The target was an HTH cro/C1-type domain-containing protein from Sphingomonadaceae.

Target sequence: MPISRLDMEQQHPLDSLFASAKANRIPMSRVCERAGVDPTTPSRWKRGLTRPTADKLFELQKALAVLVEEREAEIAAVSN

Starting nanobody, numbered sequentially along the chain: QVQLQESGGGLVQAGGSLRLSCAGSGRTFSRAPVAWFRQAPGKEREFVSSINPRLGETVYRDSVKGRFTIARDNAANAVYLQMNSLKPEDTAVYYCAAPRPRSLSLYWGQGTQVTVSS

Folding the sequences together gives this model.
Amino acid sequence: MPISRLDMEQQHPLDSLFASAKANRIPMSRVCERAGVDPTTPSRWKRGLTRPTADKLFELQKALAVLVEEREAEIAAVSN
Amino acid sequence: QVQLQESGGGLVQAGGSLRLSCAGSGRTFSRAPVAWFRQAPGKEREFVSSINPRLGETVYRDSVKGRFTIARDNAANAVYLQMNSLKPEDTAVYYCAAPRPRSLSLYWGQGTQVTVSS
């Protein structure tokens, strides 16, 4: 298994991003598109094919937050 | 307008600790990620750590994992960076940053100097 100590230390933030996207029913591909990250990048990280960088994780973190805020604003406008 | 103010920088010996604070206004720190960046002389600004208090994600640069801890205090509308086991290579101006609402664009603070002597 090609998991290094650094890869293991990065996996928790990546797993949190996937879980958050799923809980909000936002495809990770939408998060990547919004962040300007290749949509295959997060799956390659989870498969151990490439190593996550903190900068890209932060871009995905921001993009997910924006998409959640946009959906909440859309829901609020329809509901009330 | 969102305003970010860093504090807590200073001079410390190697092995020491500092806690940086980033104070913000409004709901910025309850809904959006807040990040610390740093810039040493002659180097490009680099990401250090971030927290999204709403969604629960924290991210750390590899070189600071295990030594730095990012945390949020919603009551104070502030984000803290606890820096332990400081090394001379941690010497830099530390910047707090947060995105504008529903945007990837960042607001920046003016920075706080951290100097670690050997």

All structures and outcomes described here were predicted by computation, and none was measured in an experiment.

The first candidate, A35->M + L106->F, was predicted to bind far more weakly than the starting design, which remained the reference (the best design so far). Binder A35 in CDR1 and L106 in CDR3 had both rested against target F58, and the mutant could not be placed reliably. Two larger side chains may have crowded the same aromatic ring, although their effects could not be separated.

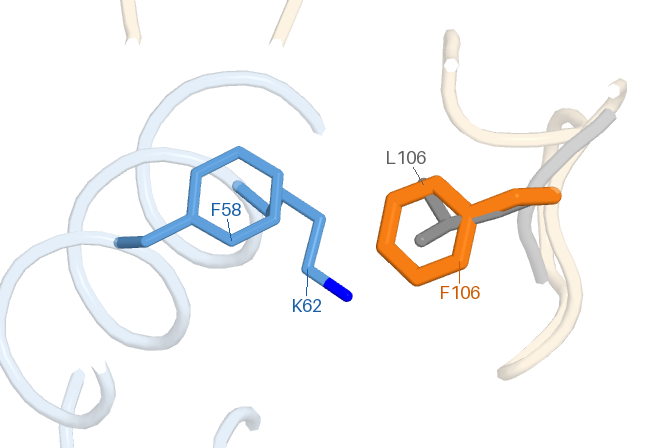
L106->F laid onto the reference pose, with the old side chain in gray, the new one in orange and target F58 and K62 in blue. Here and below, any dashes link polar atoms that lie close in one sampled model; only those that persist from model to model count as bonds in the text.

With A32->D + S103->E, predicted affinity fell. Binder A32 in CDR1 had no steady partner, but the aspartate sat close to target E69, where like charges probably repelled. Position 103 in CDR3 only grazed target V66 either way. Despite some new packing elsewhere, binder P33 and S50 lost their interactions with target Q61, and binder L106 came off target F58.

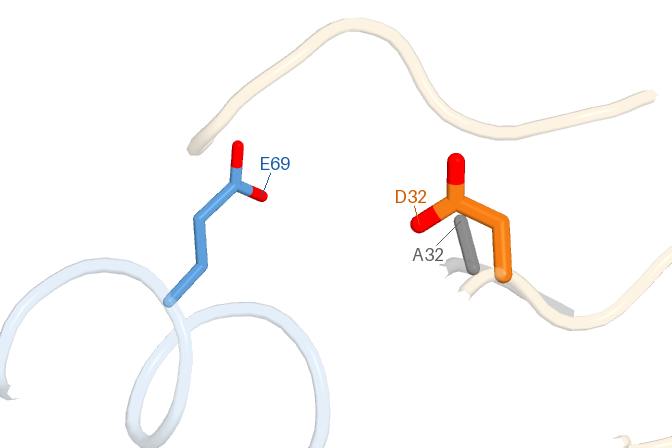
A32->D beside target E69.

T58->I + L104->A was expected to be a much weaker binder. In the reference, L104 in CDR3 lay against target K62 and A63 and made a backbone hydrogen bond to that lysine, while T58 in CDR2 just brushed target P13 and Q61. Alanine removed most of the leucine side chain, but without a reliable pose the loss could not be traced to either mutation.

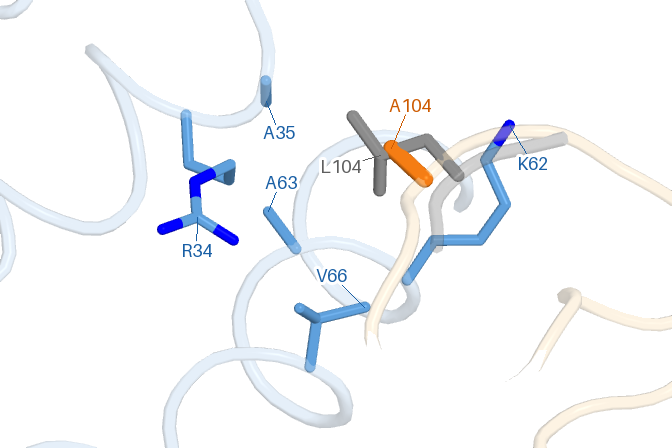
L104->A with target R34, K62, A63 and V66.

R31->N left predicted affinity about the same. The CDR1 arginine had formed a salt bridge with target E72, whereas the shorter, neutral asparagine only skimmed target A65. That bridge apparently contributed little, as is common for charge pairs that compete with water.

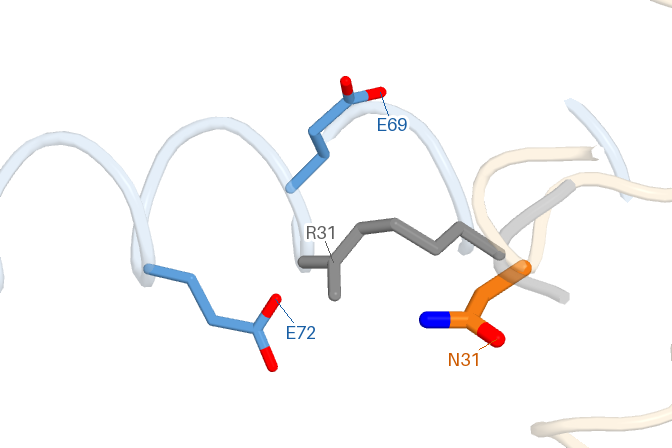
R31->N near target E69 and E72.

The L104->S candidate was predicted to bind more weakly. Serine kept the backbone hydrogen bond to target K62 but gave up the leucine's packing against target K62 and A63. New contacts from binder V59 to target P13 and from binder L106 to target K62 did not compensate. A small polar group may have been a poor match for these aliphatic surfaces in this version of the loop.

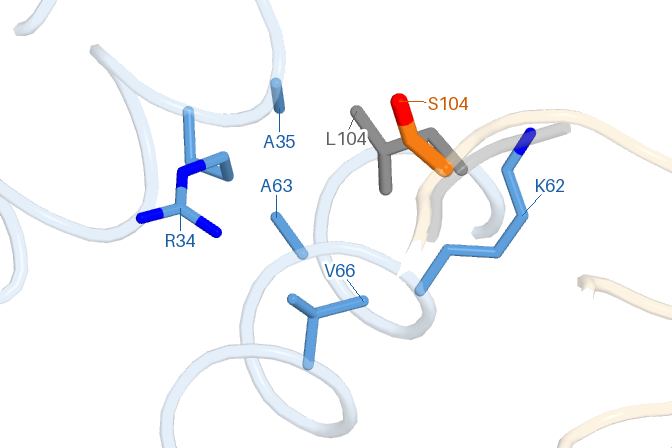
L104->S with target R34, K62, A63 and V66.

For T58->M + L104->Y, predicted affinity dropped. The tyrosine reached target R34, A35 and K62, kept the backbone hydrogen bond and added a hydrogen bond to target E59. The methionine scarcely met target P13. Elsewhere, binder S50 lost its hydrogen bond to target Q61, so the new contacts may have come at the expense of the fit in CDR2.

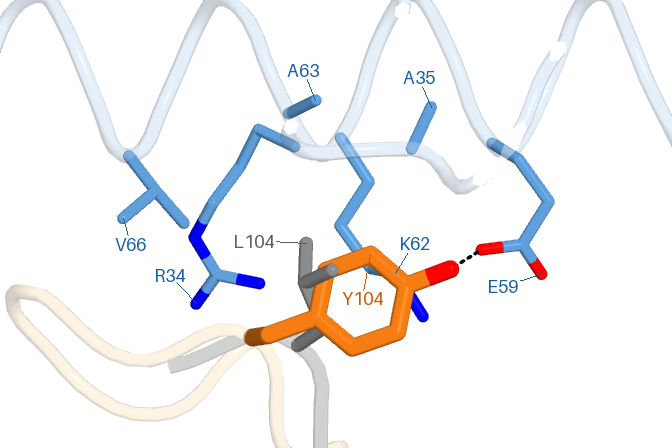
L104->Y among target R34, A35, E59 and K62.

R54->N + L55->F + R102->M was predicted to bind about as tightly as the reference and was not kept. In CDR2, N54 lost the salt bridge to target E72, and F55 leaned on target S20 without the leucine's backbone hydrogen bond there or its contact with target L64. In CDR3, M102 reproduced the arginine's backbone hydrogen bond to target E69 and its packing along target E69 and E70, suggesting that these contacts did not require a positive charge.

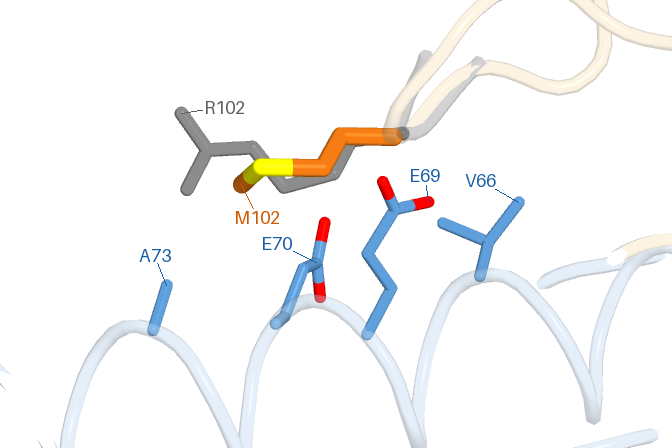
R102->M alongside target V66, E69, E70 and A73.

S50->I caused a large fall in predicted affinity. This CDR2 serine had touched target F58 and hydrogen-bonded to target Q61. Isoleucine still met the ring but had no hydroxyl to offer, and binder P33 also lost contact with target Q61. The site seemed to need a small polar side chain that could fit beside the phenylalanine while satisfying the glutamine's amide.

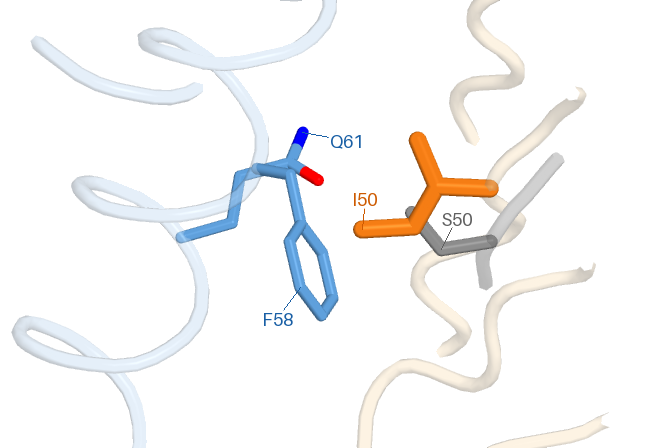
S50->I next to target F58 and Q61.

P33->V + R102->K was predicted to bind more tightly and became the reference. In CDR1, proline had contacted target Q61 and K62, while valine contacted target F58 and Q61. The lysine at 102 only brushed target V66 and E69, giving up the arginine's backbone hydrogen bond and packing. A better nonpolar fit at 33 was a plausible cause, but neither mutation was tested alone.

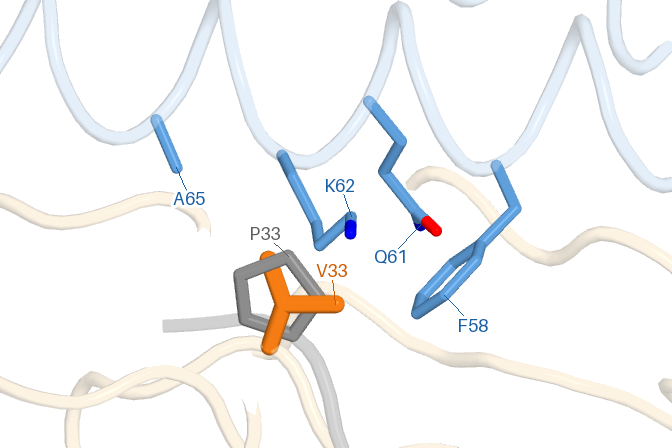
P33->V with target F58, Q61, K62 and A65.

With E57->I, predicted affinity rose, and the mutation was carried forward. The CDR2 glutamate had lain against target S16 and L17 and hydrogen-bonded to target S20. Isoleucine lost that bond but kept the packing and the backbone hydrogen bond to target Q61. A nonpolar side chain probably suited the surface around target L17 and avoided the cost of partly burying a charge. The gain came even though binder V33 slipped off target F58.

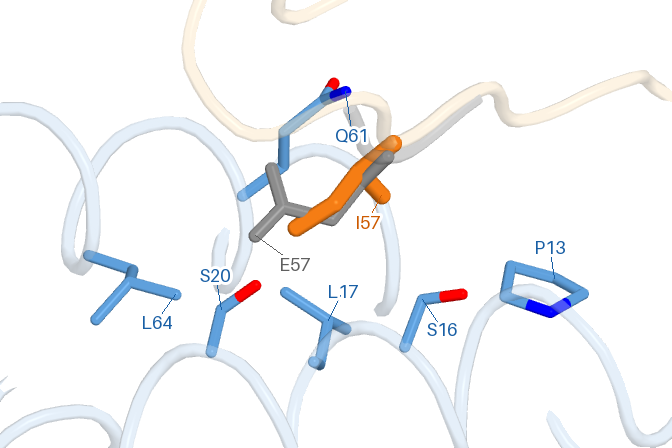
E57->I facing target S16, L17, S20 and Q61.

T58->W + V59->L + L104->Y was expected to be a weaker binder than the new reference. Binder W58 reached target Q11, and binder L59 traded target A54 for P13, F58 and Q61 while retaining L57. Binder Y104 hydrogen-bonded to the backbone of target R34 but lacked the leucine's backbone bond to target K62. The larger residues touched more of the target without benefit, and no single one could be blamed from this candidate.

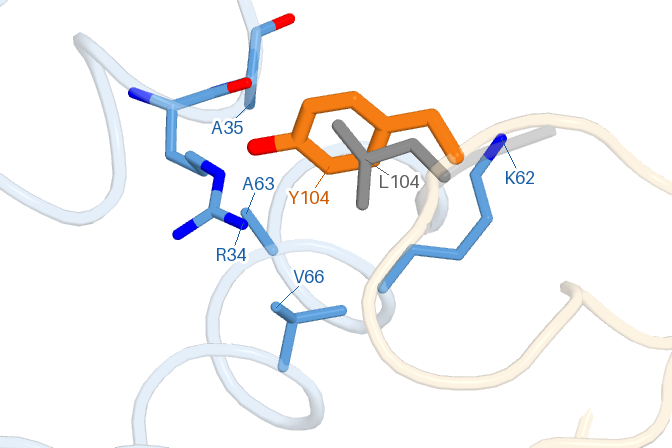
L104->Y with target R34, A35, K62 and A63.

R54->K made no appreciable difference to predicted affinity, so arginine stayed. Lysine preserved the salt bridge from CDR2 to target E72, which suggested that either basic side chain could serve there.

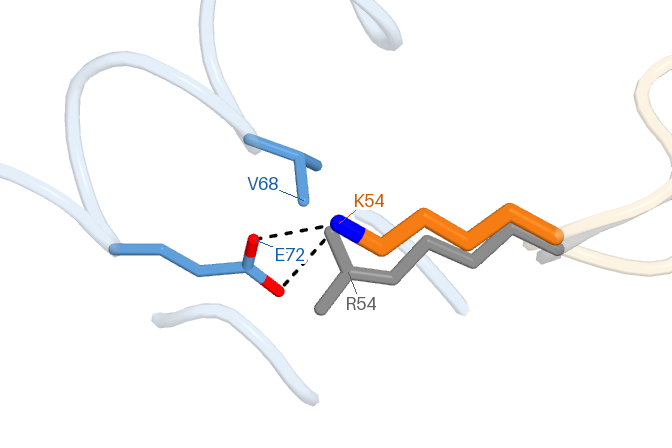
R54->K near target V68 and E72.

For P53->S + T58->I + L104->G, predicted affinity held roughly level, and the reference was unchanged. Binder position 53 had no steady partner before or after, and 58 still only grazed target P13 and Q61. Glycine lost the leucine's contacts with target R34 and K62. Meanwhile, binder R31 gained a salt bridge to target E69 and binder V33 settled against target F58 and K62, possibly offsetting the loss. Leucine at 104 was thus dispensable in this combination.

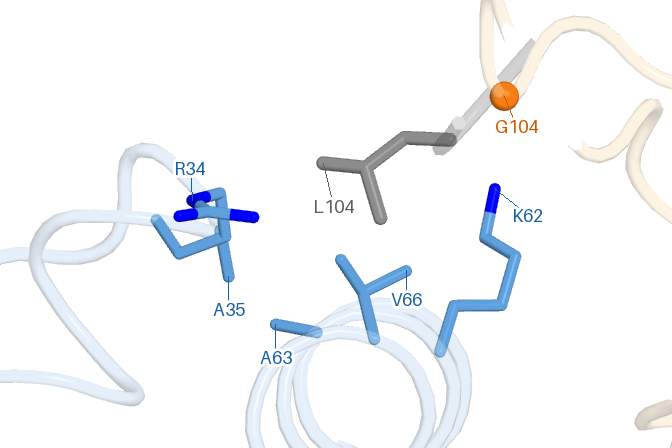
L104->G with target R34, K62, A63 and V66.

L104->Y on its own was predicted to bind far more weakly. Tyrosine kept the packing against target R34 and K62 and added target A63, but the backbone hydrogen bond to target K62 disappeared. Glycine had also lost that bond with no net penalty, so strain from fitting a bulky ring seemed a likelier cause. The contacts did not explain the size of the drop.

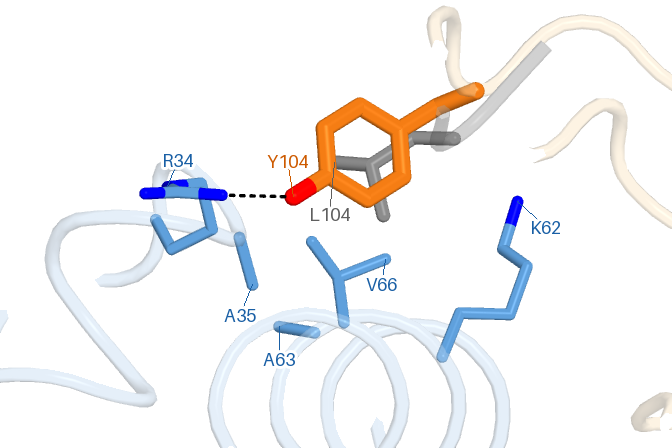
L104->Y beside target R34, K62, A63 and V66.

Predicted affinity fell sharply with I51->K + N52->F + R54->N, all in CDR2. Binder K51 lost a glancing contact with target Q61, F52 rested on that glutamine as asparagine had, and N54 gave up the salt bridge to target E72. Binder L55 also left target L64, although binder K102 gained contacts with target E69. Position 51 usually points into the nanobody core, so a charge there may have disturbed the loop, as might the larger ring next to it.

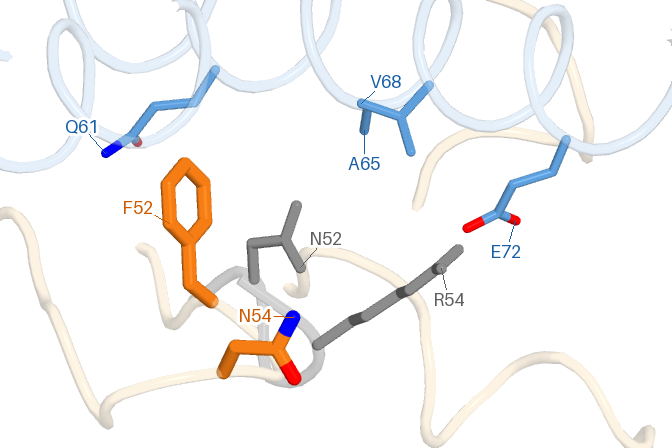
N52->F + R54->N with target Q61, A65, V68 and E72.

P101->V + K102->R was expected to bind much like the reference and was not adopted. Position 101 in CDR3 had no steady contact as either residue. Arginine at 102 extended past target V66 toward E69 and A73 but met them only lightly, and binder L104 lost its contact with target R34.

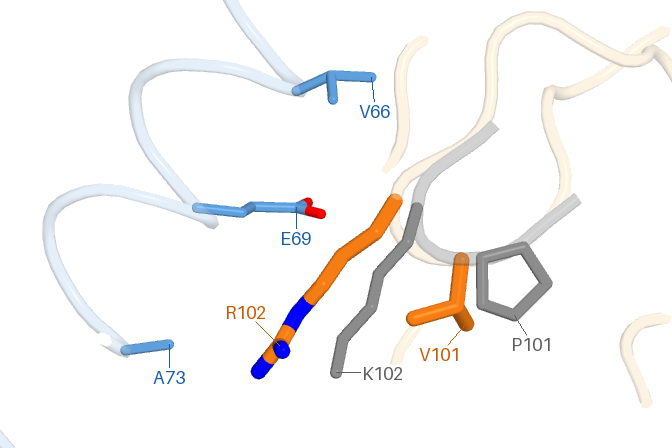
P101->V + K102->R near target V66, E69 and A73.

The N52->G + P101->V candidate was predicted to bind more weakly. Glycine kept only a trace of the asparagine's packing against target Q61, and binder L55 came away from target L64, though binder V33 regained target F58. Binder V101 again had no steady partner. This pointed tentatively to position 52, where glycine may have left a gap and loosened CDR2.

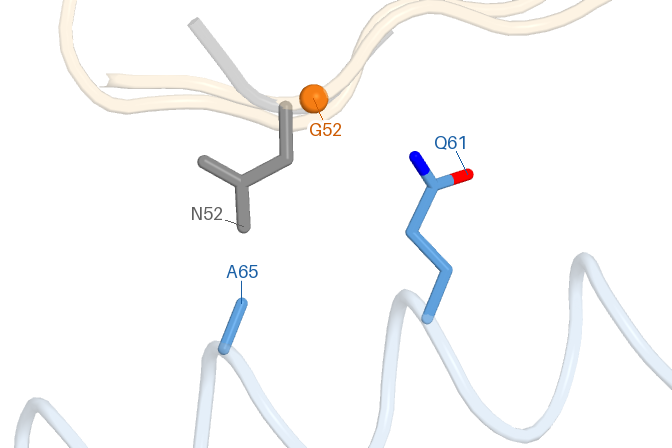
N52->G beside target Q61 and A65.

A35->T was expected to be a far weaker binder. The binder's alanine had sat directly against target F58, and no dependable pose emerged with threonine. Together with the earlier methionine candidate, this suggested that there was room for little more than a methyl group beside the ring.

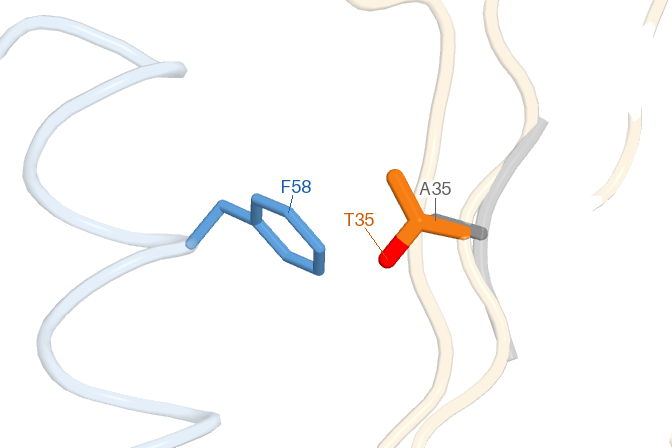
A35->T laid onto the reference pose, next to target F58.

With T58->I + P99->L + K102->R, predicted affinity rose, and all three mutations were kept. Binder I58 still only brushed target P13 and Q61, and L99 in CDR3 lay against target K62 as proline had. Binder R102 packed along target E69 and made a backbone hydrogen bond to it, while binder L104 lost its backbone bond to target K62. Both I58 and R102 had appeared in earlier candidates without a gain, so replacing the proline may have let CDR3 settle differently, but that mutation was never isolated.

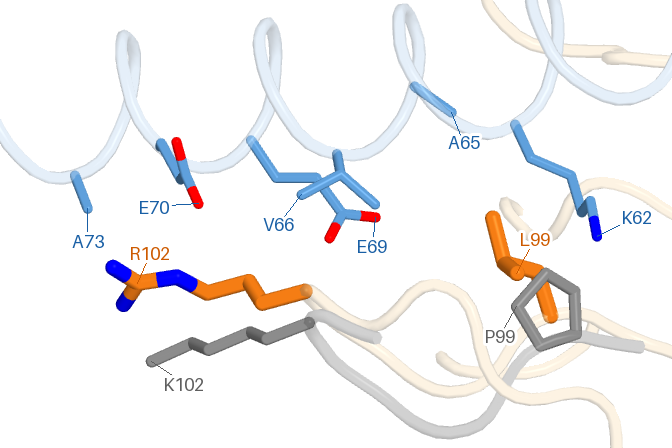
P99->L + K102->R with target K62, A65, V66 and E69.

This was the best design overall, with a confidently modelled interface, and it was predicted to bind far more tightly than the start. It carried P33->V + E57->I + T58->I + P99->L, position 102 having returned to arginine.

Final sequence: QVQLQESGGGLVQAGGSLRLSCAGSGRTFSRAVVAWFRQAPGKEREFVSSINPRLGIIVYRDSVKGRFTIARDNAANAVYLQMNSLKPEDTAVYYCAALRPRSLSLYWGQGTQVTVSS

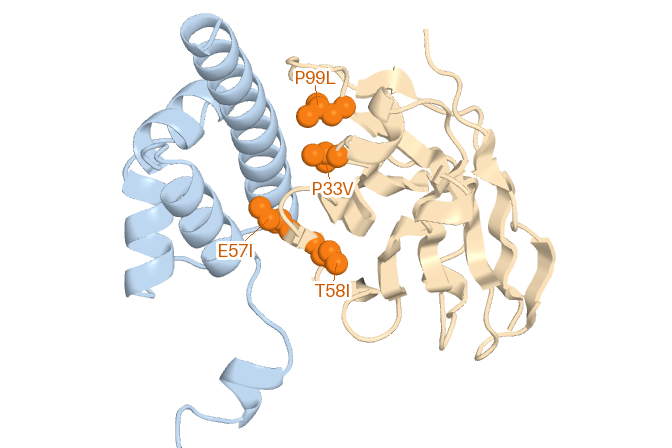
The whole final complex, with the target in pale blue, the binder in pale orange and the side chains that differ from the start as orange spheres.

Taken together, the predictions favored a binder fitted closely around target F58 and Q61. The phenylalanine was surrounded by binder A35, S50 and L106 and the framework residues F37 and F47. The glutamine was held by binder V33, N52 and I57 and a hydrogen bond from S50. The preferred side chains here were a very small one at 35 and a small hydrogen-bonding one at 50, with asparagine retained at 52.

Around this center, the predictions favored aliphatic packing. The clearest case was isoleucine in place of glutamate at binder 57, against target S16 and L17. Binder L55 covered target L64, binder V59 covered target A54 and L57, and binder L99 and L104 met target K62. At the acidic edge, binder R54 and R102 engaged target E72 and E69, respectively, although individual positive charges appeared replaceable.

The changes to avoid were larger residues at binder 35 or 50 and tyrosine or serine at 104. Less certainly, because they came in combinations, the same applied to an acid at 32 near target E69, a charge at 51, and glycine or phenylalanine at 52. Extra contacts from bulky side chains were a poor guide to predicted affinity.